Q: A phenylalanine on one of the target's helices is surrounded by side chains from two helices of a minibinder. What are these proteins? Here are the sequences.

Target: MMQYKNTKKNLTEFQSAVVEVYRQQLAKYLPGVDILDAFATDGIIQVRLNDAAMRDFATGKRVVRLAIKVEDQFNVTLLPHVIPHEN

Starting binder: SSREQARLYFERWVVFYQFEKIEEQLEEEGALSDELREALDKLEDKMEEVYENFDFTPESIEKLREDMAALEELVKKEGIKPDFPSFSDLLAEF

A model of the two together, with the target as the first chain:
């Protein structure tokens, strides 16, 4: 049985700490790229970012590279993305 | 629809995530043959092109997925097991 967005879960304390480390890395290396939302789906931490994460390809690459370094530090799966706002 | 468009943006980020994971793994293992480097460069160029056009269509995303799958097969041919969740597993979380 496939699961969709209706299985979103609040972050645990550990997952929240991981996201905070990622936020600090973004603030340090990519000022202007901000976290708009964060949640967990079946153990994957998803982080929704503002449009600055898409300002150019190099920025997108750095966004993902920073996430991967945080993943390696905490042994988690951390998926950053930008999804356009809906009306 | 806006939901369909949101899914295409998400799928693009999944491909991007998988690409960066495999690139980092190959760097760590010192496994960058000329053939692998060429495949990585070509896929990165295609990802950049899709990004610059801001056109996340089903066709463009499917082509990126096909190229990523071909890269995975080349990496396996070199004796390396990719260390990341599959595209299907990541999409099931959306």
């Amino acid at each position: 049985m496939m699961q969709y967005k209706n299985t979103k879960k609040n972050l645990t304390e550990f997952q929240s700490a991981v996201v905070e480390v990622y936020r600090q890395q973004l603030a340090k290396y990519l000022p202007g790229v901000d976290i708009l939302d964060a949640f967990a789906t079946d153990g994957i931490i998803q982080v929704r970012l503002n449009d600055a994460a898409m300002r150019d390809f190099a920025t997108g690459k750095r966004v993902v590279r920073l996430a991967i370094k945080v993943e390696d530090q905490f042994n988690v799966t951390l998926l950053p993305h930008v999804i356009p706002h809906e009306n | 629809s806006s939901r369909e468009q949101a899914r295409l943006y998400f799928e693009r980020w999944v491909v991007f995530y998988q690409f960066e994971k495999i690139e980092e793994q190959l760097e760590e293992e010192g496994a960058l043959s000329d053939e692998l480097r060429e495949a990585l460069d070509k896929l990165e160029d295609k990802m950049e092109e899709v990004y610059e056009n801001f056109d996340f269509t089903p066709e463009s995303i499917e082509k990126l997925r096909e190229d990523m799958a071909a890269l995975e097969e080349l990496v396996k041919k070199e004796g390396i097991k990719p260390d990341f969740p599959s595209f299907s597993d990541l999409l099931a979380e959306f």

A: The target is a DUF721 domain-containing protein from Poribacteria bacterium, possibly just one domain of it, and that residue is its Phe57. The 94-residue binder lays its first helix across the target's helical surface and neighboring strands. All structures and binding effects here are computed, with no binder made or tested.

Q: What does K21R do in that first helix?

A: It is predicted to be helpful. The binder's Lys21 packs on target Ile68 and forms a salt bridge with Glu71. Arginine keeps both contacts and adds a bridge to target Asp72, probably because its broad charged tip can span two acids. Although binder Tyr51 loses some contacts, this becomes the best design so far.

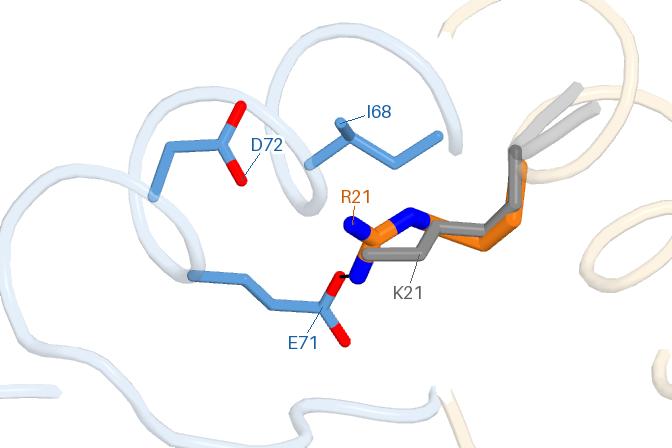
K21R beside target Ile68, Glu71 and Asp72, with the old side chain gray, the new one orange and target residues blue. Dashes in these pictures mark polar contacts in a single prediction; the text counts only contacts that most of the models share.

Q: And adding R7E?

A: The predicted effect is strongly negative, so Arg7 stays. This binder residue has no steady target contact, yet with glutamate the complex cannot be placed reliably. The contacts offer no explanation.

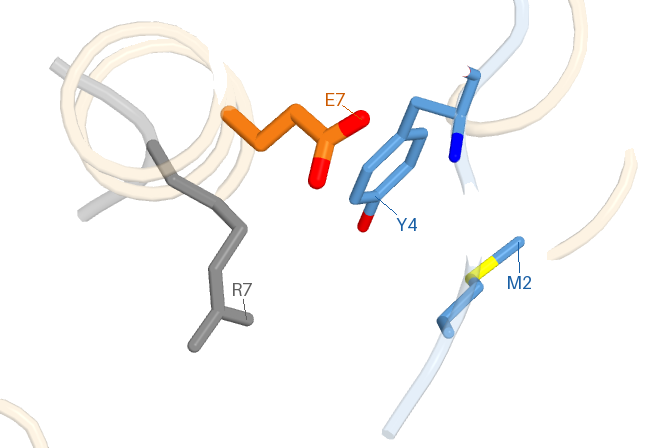
R7E laid onto the earlier design's pose, with target Met2 and Tyr4.

Q: How about F16L, in the same helix?

A: It is predicted to be very helpful, and is carried forward. Leucine touches the same target residues as phenylalanine: Phe57, Gly60, Lys61 and Val64. Meanwhile binder Trp13 reaches target Gly60, and binder Ser2 gains a hydrogen bond to target Glu86. The smaller side chain may let the helix settle more snugly.

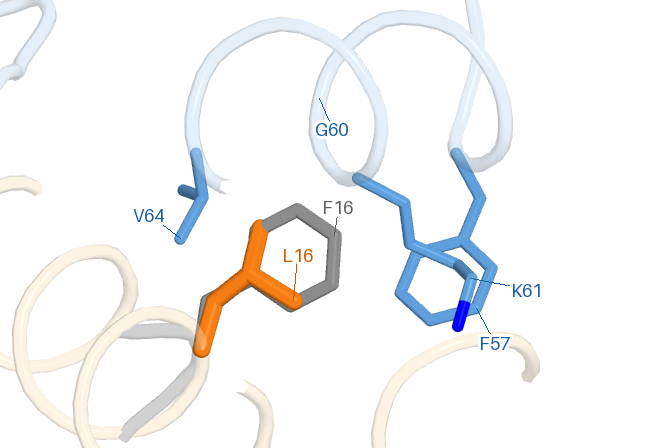
F16L among target Phe57, Gly60, Lys61 and Val64.

Q: What happens with E20R, one turn along?

A: The prediction turns sharply negative. Binder Glu20 forms salt bridges with target Lys61 and Arg65. Arginine loses both and puts a positive charge near Arg65, which likely repels it. Glutamate stays.

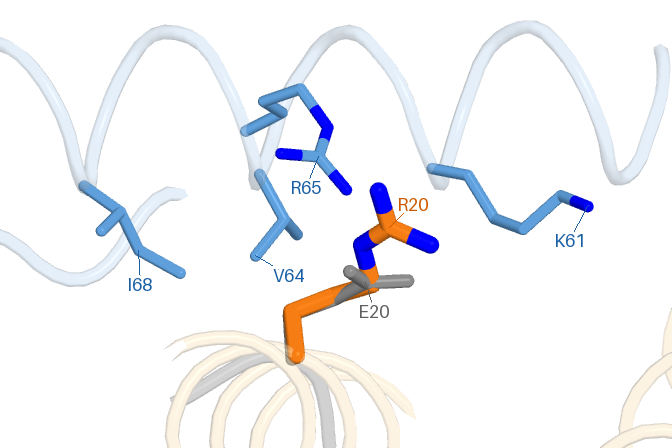
E20R with target Lys61, Val64, Arg65 and Ile68.

Q: What about D89K/E93Q, in the fourth helix?

A: Together they have a positive predicted effect, giving a new best design so far. Binder Asp89 has no steady contact, whereas lysine pairs with target Asp42 and packs on Ile44. Gln93 keeps the hydrogen bonds to target Thr41 and Gln46 while removing a negative charge near Asp42. Both changes plausibly suit that acid, but their contributions cannot be separated.

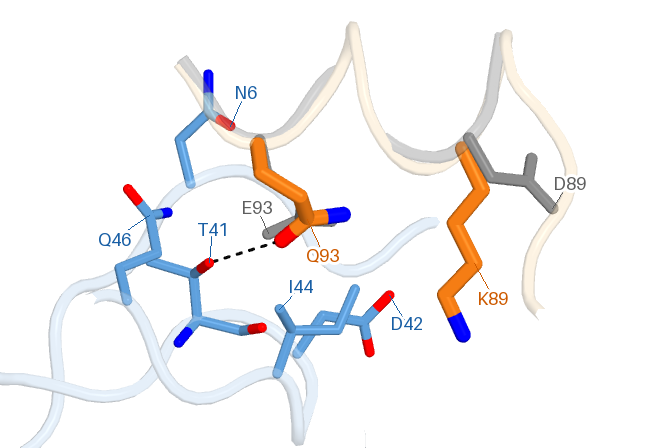
D89K/E93Q near target Thr41, Asp42, Ile44 and Gln46.

Q: Back in the first helix, how does W13I fare?

A: It is predicted to be harmful, and is dropped. Binder Trp13 nestles between the target's helical surface and the stretch from Pro80 to Val82. Isoleucine still touches target Met54, Val64 and His81 but loses Ala53, Gly60, Val63, Pro80 and Val82. It seems too small to fill this hydrophobic pocket.

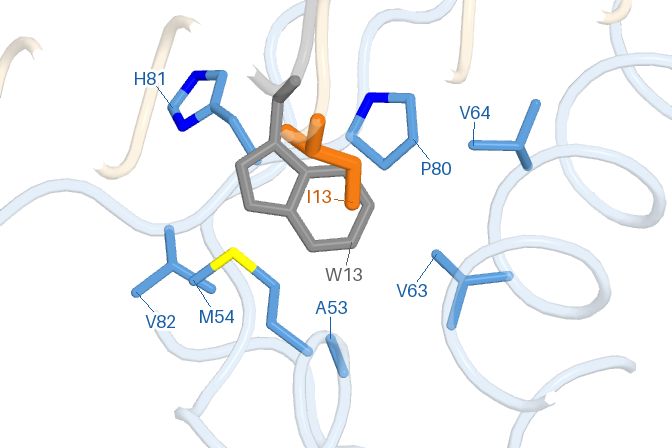
W13I among target Ala53, Met54, Val63, Val64, Pro80, His81 and Val82.

Q: And R12M/E44L?

A: The pair is predicted to be harmless, though no improvement, so it is not kept. Binder Met12 loses arginine's contact with target Met54. In the second helix, Leu44 still touches target Phe57 and trades a salt bridge with Lys61 for packing against it.

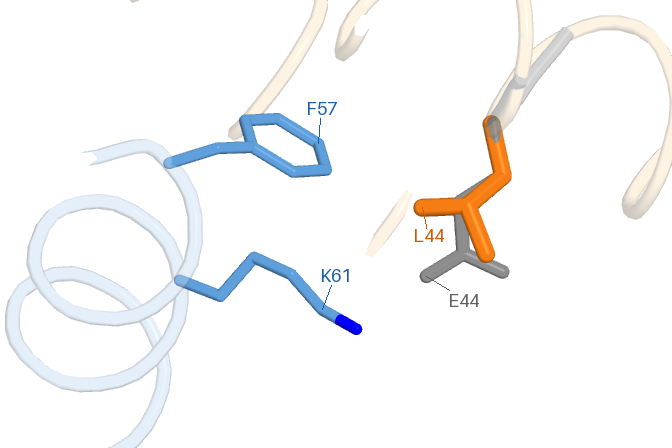
E44L beside target Phe57 and Lys61.

Q: What does E20H/E44N do?

A: The predicted effect is neutral, and both glutamates stay. Binder His20 packs on target Lys61, Val64 and Arg65 without salt bridges, while Asn44 hydrogen-bonds to Lys61. Since these bridges can go, the trouble with E20R probably lies more in the arginine introduced than in the glutamate lost.

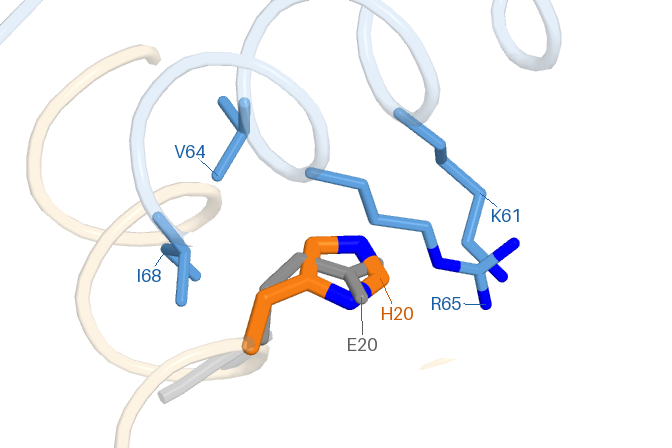
E20H with target Lys61, Val64, Arg65 and Ile68.

Q: How does F10L/M47V turn out?

A: It is predicted to be very harmful and is discarded. Binder Phe10 rests on target Leu79 and His81; leucine leaves Leu79 and touches Met2, His81 and Ile83. Val47 still meets target Phe57, but binder Lys89 loses its bridge to target Asp42. The binder may shift along the strands, and either mutation could be responsible.

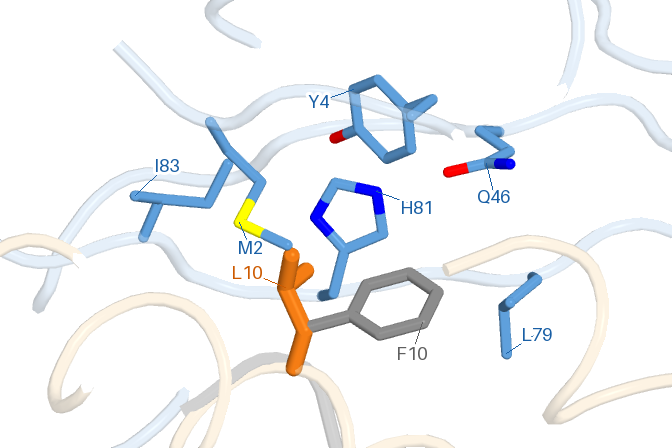
F10L with target Met2, Leu79, His81 and Ile83.

Q: And L16M/Y51W?

A: The prediction hardly moves, so neither is adopted. Binder Met16 keeps target Phe57 and Val64, exchanging Gly60 for Lys61. Where Tyr51 touches only Phe57, tryptophan also reaches target Met54, Asp56 and Gly60, with a hydrogen bond to the Asp56 backbone. Broader contact brings no net gain here.

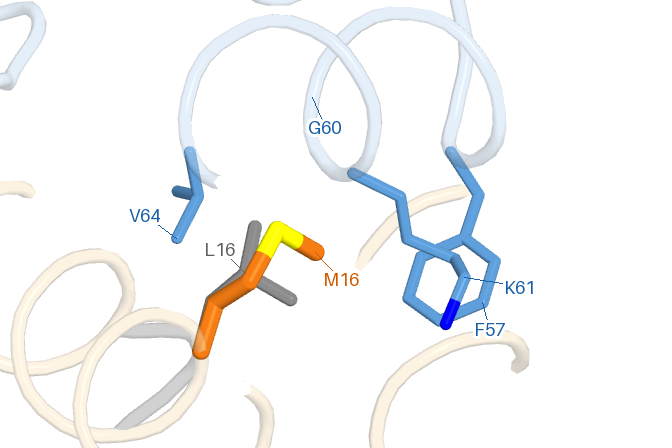
L16M among target Phe57, Gly60, Lys61 and Val64.

Q: What comes of Q5T/E48L?

A: This design is predicted to be harmless, and is set aside. Binder Thr5 only grazes target Pro84, where glutamine has no steady contact. Leu48 leans on target Phe57 as glutamate does, so a more hydrophobic neighbor appears to add little.

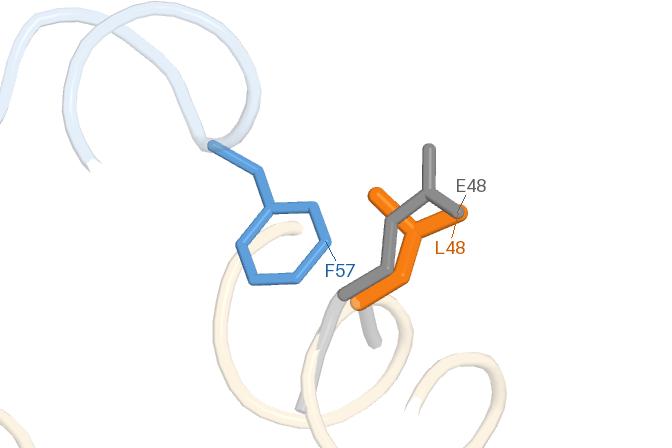
E48L beside target Phe57.

Q: What about F56Q, in a binder loop?

A: No real change is predicted, and Phe56 stays. Glutamine gives up the ring's contact with target Met54, which suggests that this contact is dispensable.

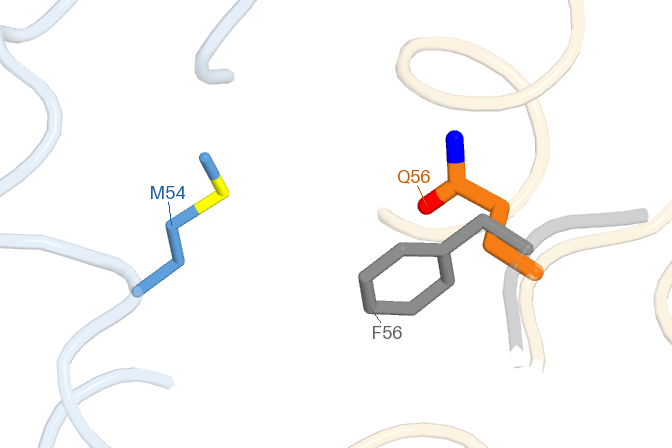
F56Q near target Met54.

Q: And V14Y/K89V?

A: A large negative effect is predicted, so both are rejected. Binder Val14 packs on target Leu79, while the bulkier tyrosine finds no steady partner. Val89 touches target Asp42 but cannot form a salt bridge, and binder Gln93 loses its hold on target Thr41, Ile44 and Gln46. The fourth helix appears dislodged, though the blame cannot be pinned on either mutation.

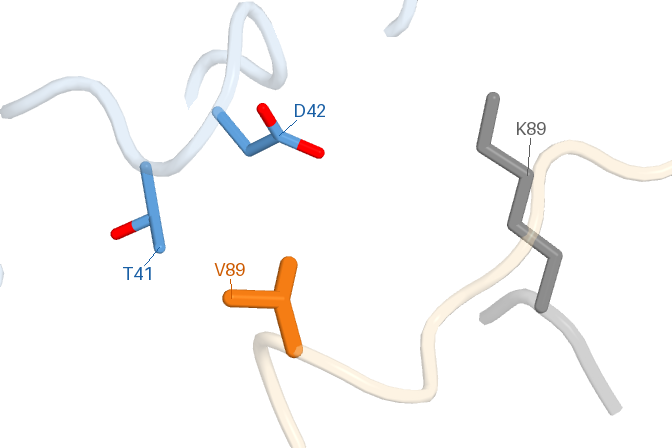
K89V with target Thr41 and Asp42, the old binder laid onto the new pose.

Q: What does Q5R do?

A: It is predicted to be harmless but brings no gain, and is left out. Neither side chain at this binder position holds a steady contact with the target.

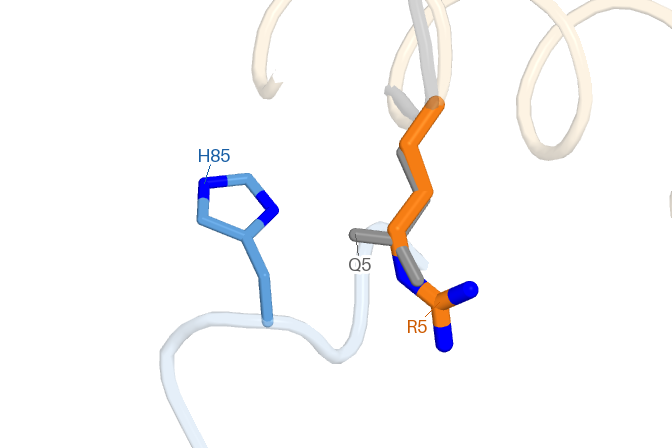
Q5R near target His85.

Q: How about M47L, in the second helix?

A: The predicted effect is neutral, leaving Met47 in place. Leucine is similarly sized and hydrophobic, and packs on target Phe57 just as methionine does.

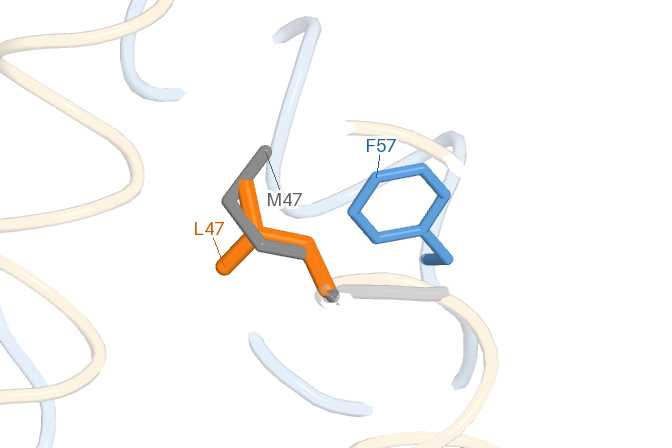
M47L beside target Phe57.

Q: And E44D?

A: Again the prediction is level, so the binder retains Glu44. The shorter aspartate keeps the salt bridge to target Lys61 but no longer reaches Phe57. With leucine and asparagine also accepted in paired mutations, this position looks permissive.

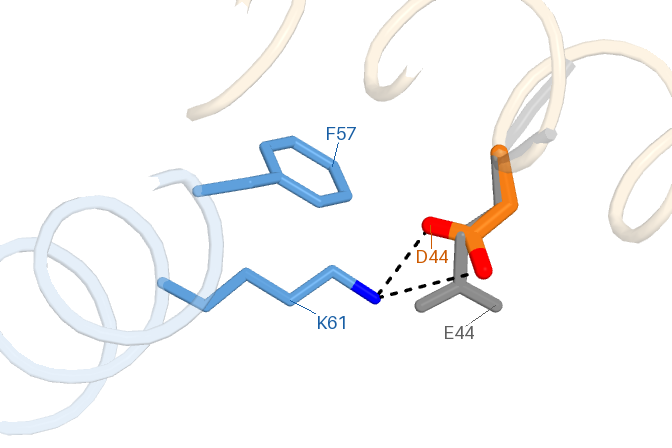
E44D with target Phe57 and Lys61.

Q: What happens with S2H/A92Q?

A: These are predicted to be harmless, and are not carried forward. Binder His2 replaces serine's hydrogen bond to target Glu86 with packing, and Gln92, like alanine, only brushes target Asn6. Both lie at the fringe of the interface.

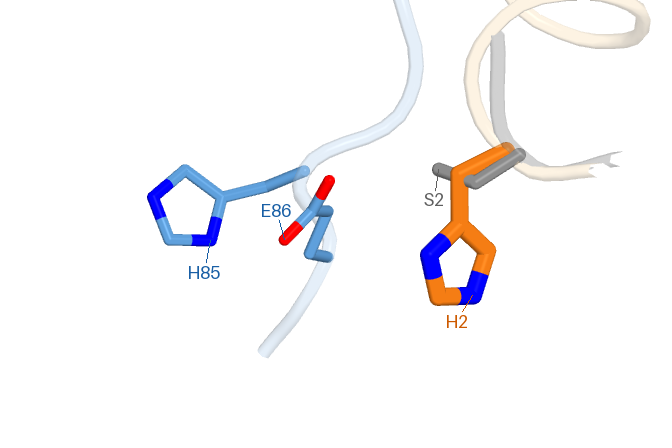
S2H near target His85 and Glu86.

Q: And F54D?

A: It makes little predicted difference, so the binder keeps Phe54. Neither residue at this loop position makes steady contact with the target, which may explain why so drastic a swap is tolerated.

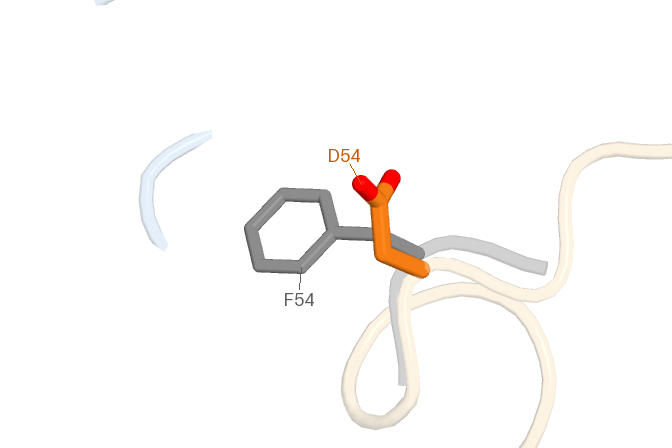
F54D, with no target residue close enough to draw.

Q: What does Y17I do in the first helix?

A: The predicted effect is neutral, and Tyr17 stays. Tyrosine packs on target Val64, Glu71 and Leu79 and hydrogen-bonds to Glu71. Isoleucine keeps Val64 and picks up Ile68 and Pro80, while binder Arg21 trades its bridge to target Asp72 for a hydrogen bond to the Leu78 backbone. The gains may offset the losses.

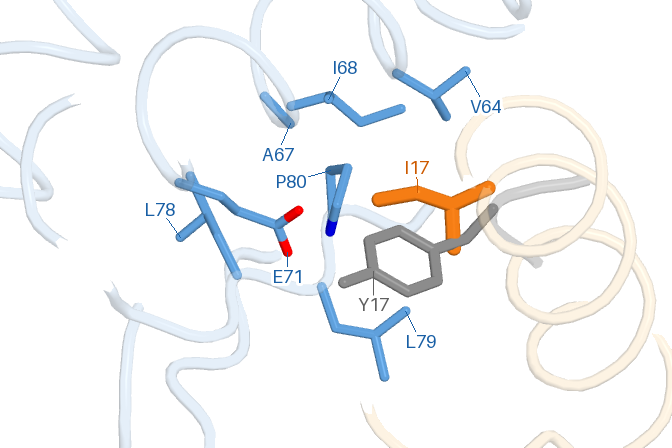
Y17I among target Val64, Ile68, Glu71, Leu79 and Pro80.

Q: Which design is best overall?

A: The one carrying F16L/K21R/D89K/E93Q. It is predicted to bind far better than the starting binder, and its interface is modelled with confidence.

Final binder: SSREQARLYFERWVVLYQFERIEEQLEEEGALSDELREALDKLEDKMEEVYENFDFTPESIEKLREDMAALEELVKKEGIKPDFPSFSKLLAQF

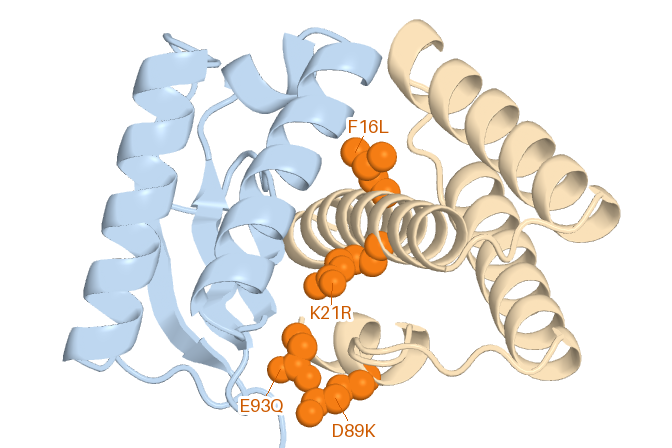
The final complex, with the target pale blue, the binder pale orange and the side chains that differ from the start as orange spheres.

Q: So what does this target want from a binder?

A: The predictions favor a hydrophobic face on the binder's first helix, with each side chain sized to its place. That means a large tryptophan at 13 for the pocket by target Val63 and Val82, and leucine rather than phenylalanine at 16, against target Phe57 and Val64. Binder Phe10 and Val14, both on target Leu79, are safest kept, although the evidence comes only from paired mutations.

Around that core, the predictions favor suitable charges: arginine at binder position 21 for target Glu71 and Asp72, an acidic or neutral residue at 20 facing target Lys61 and Arg65, and Lys89 together with Gln93 near target Asp42. The second helix covers target Phe57 and tolerates several substitutions. The changes to avoid are shrinking the binder's Trp13, putting a positive charge at 20 and, for reasons the contacts leave unclear, turning Arg7 into glutamate.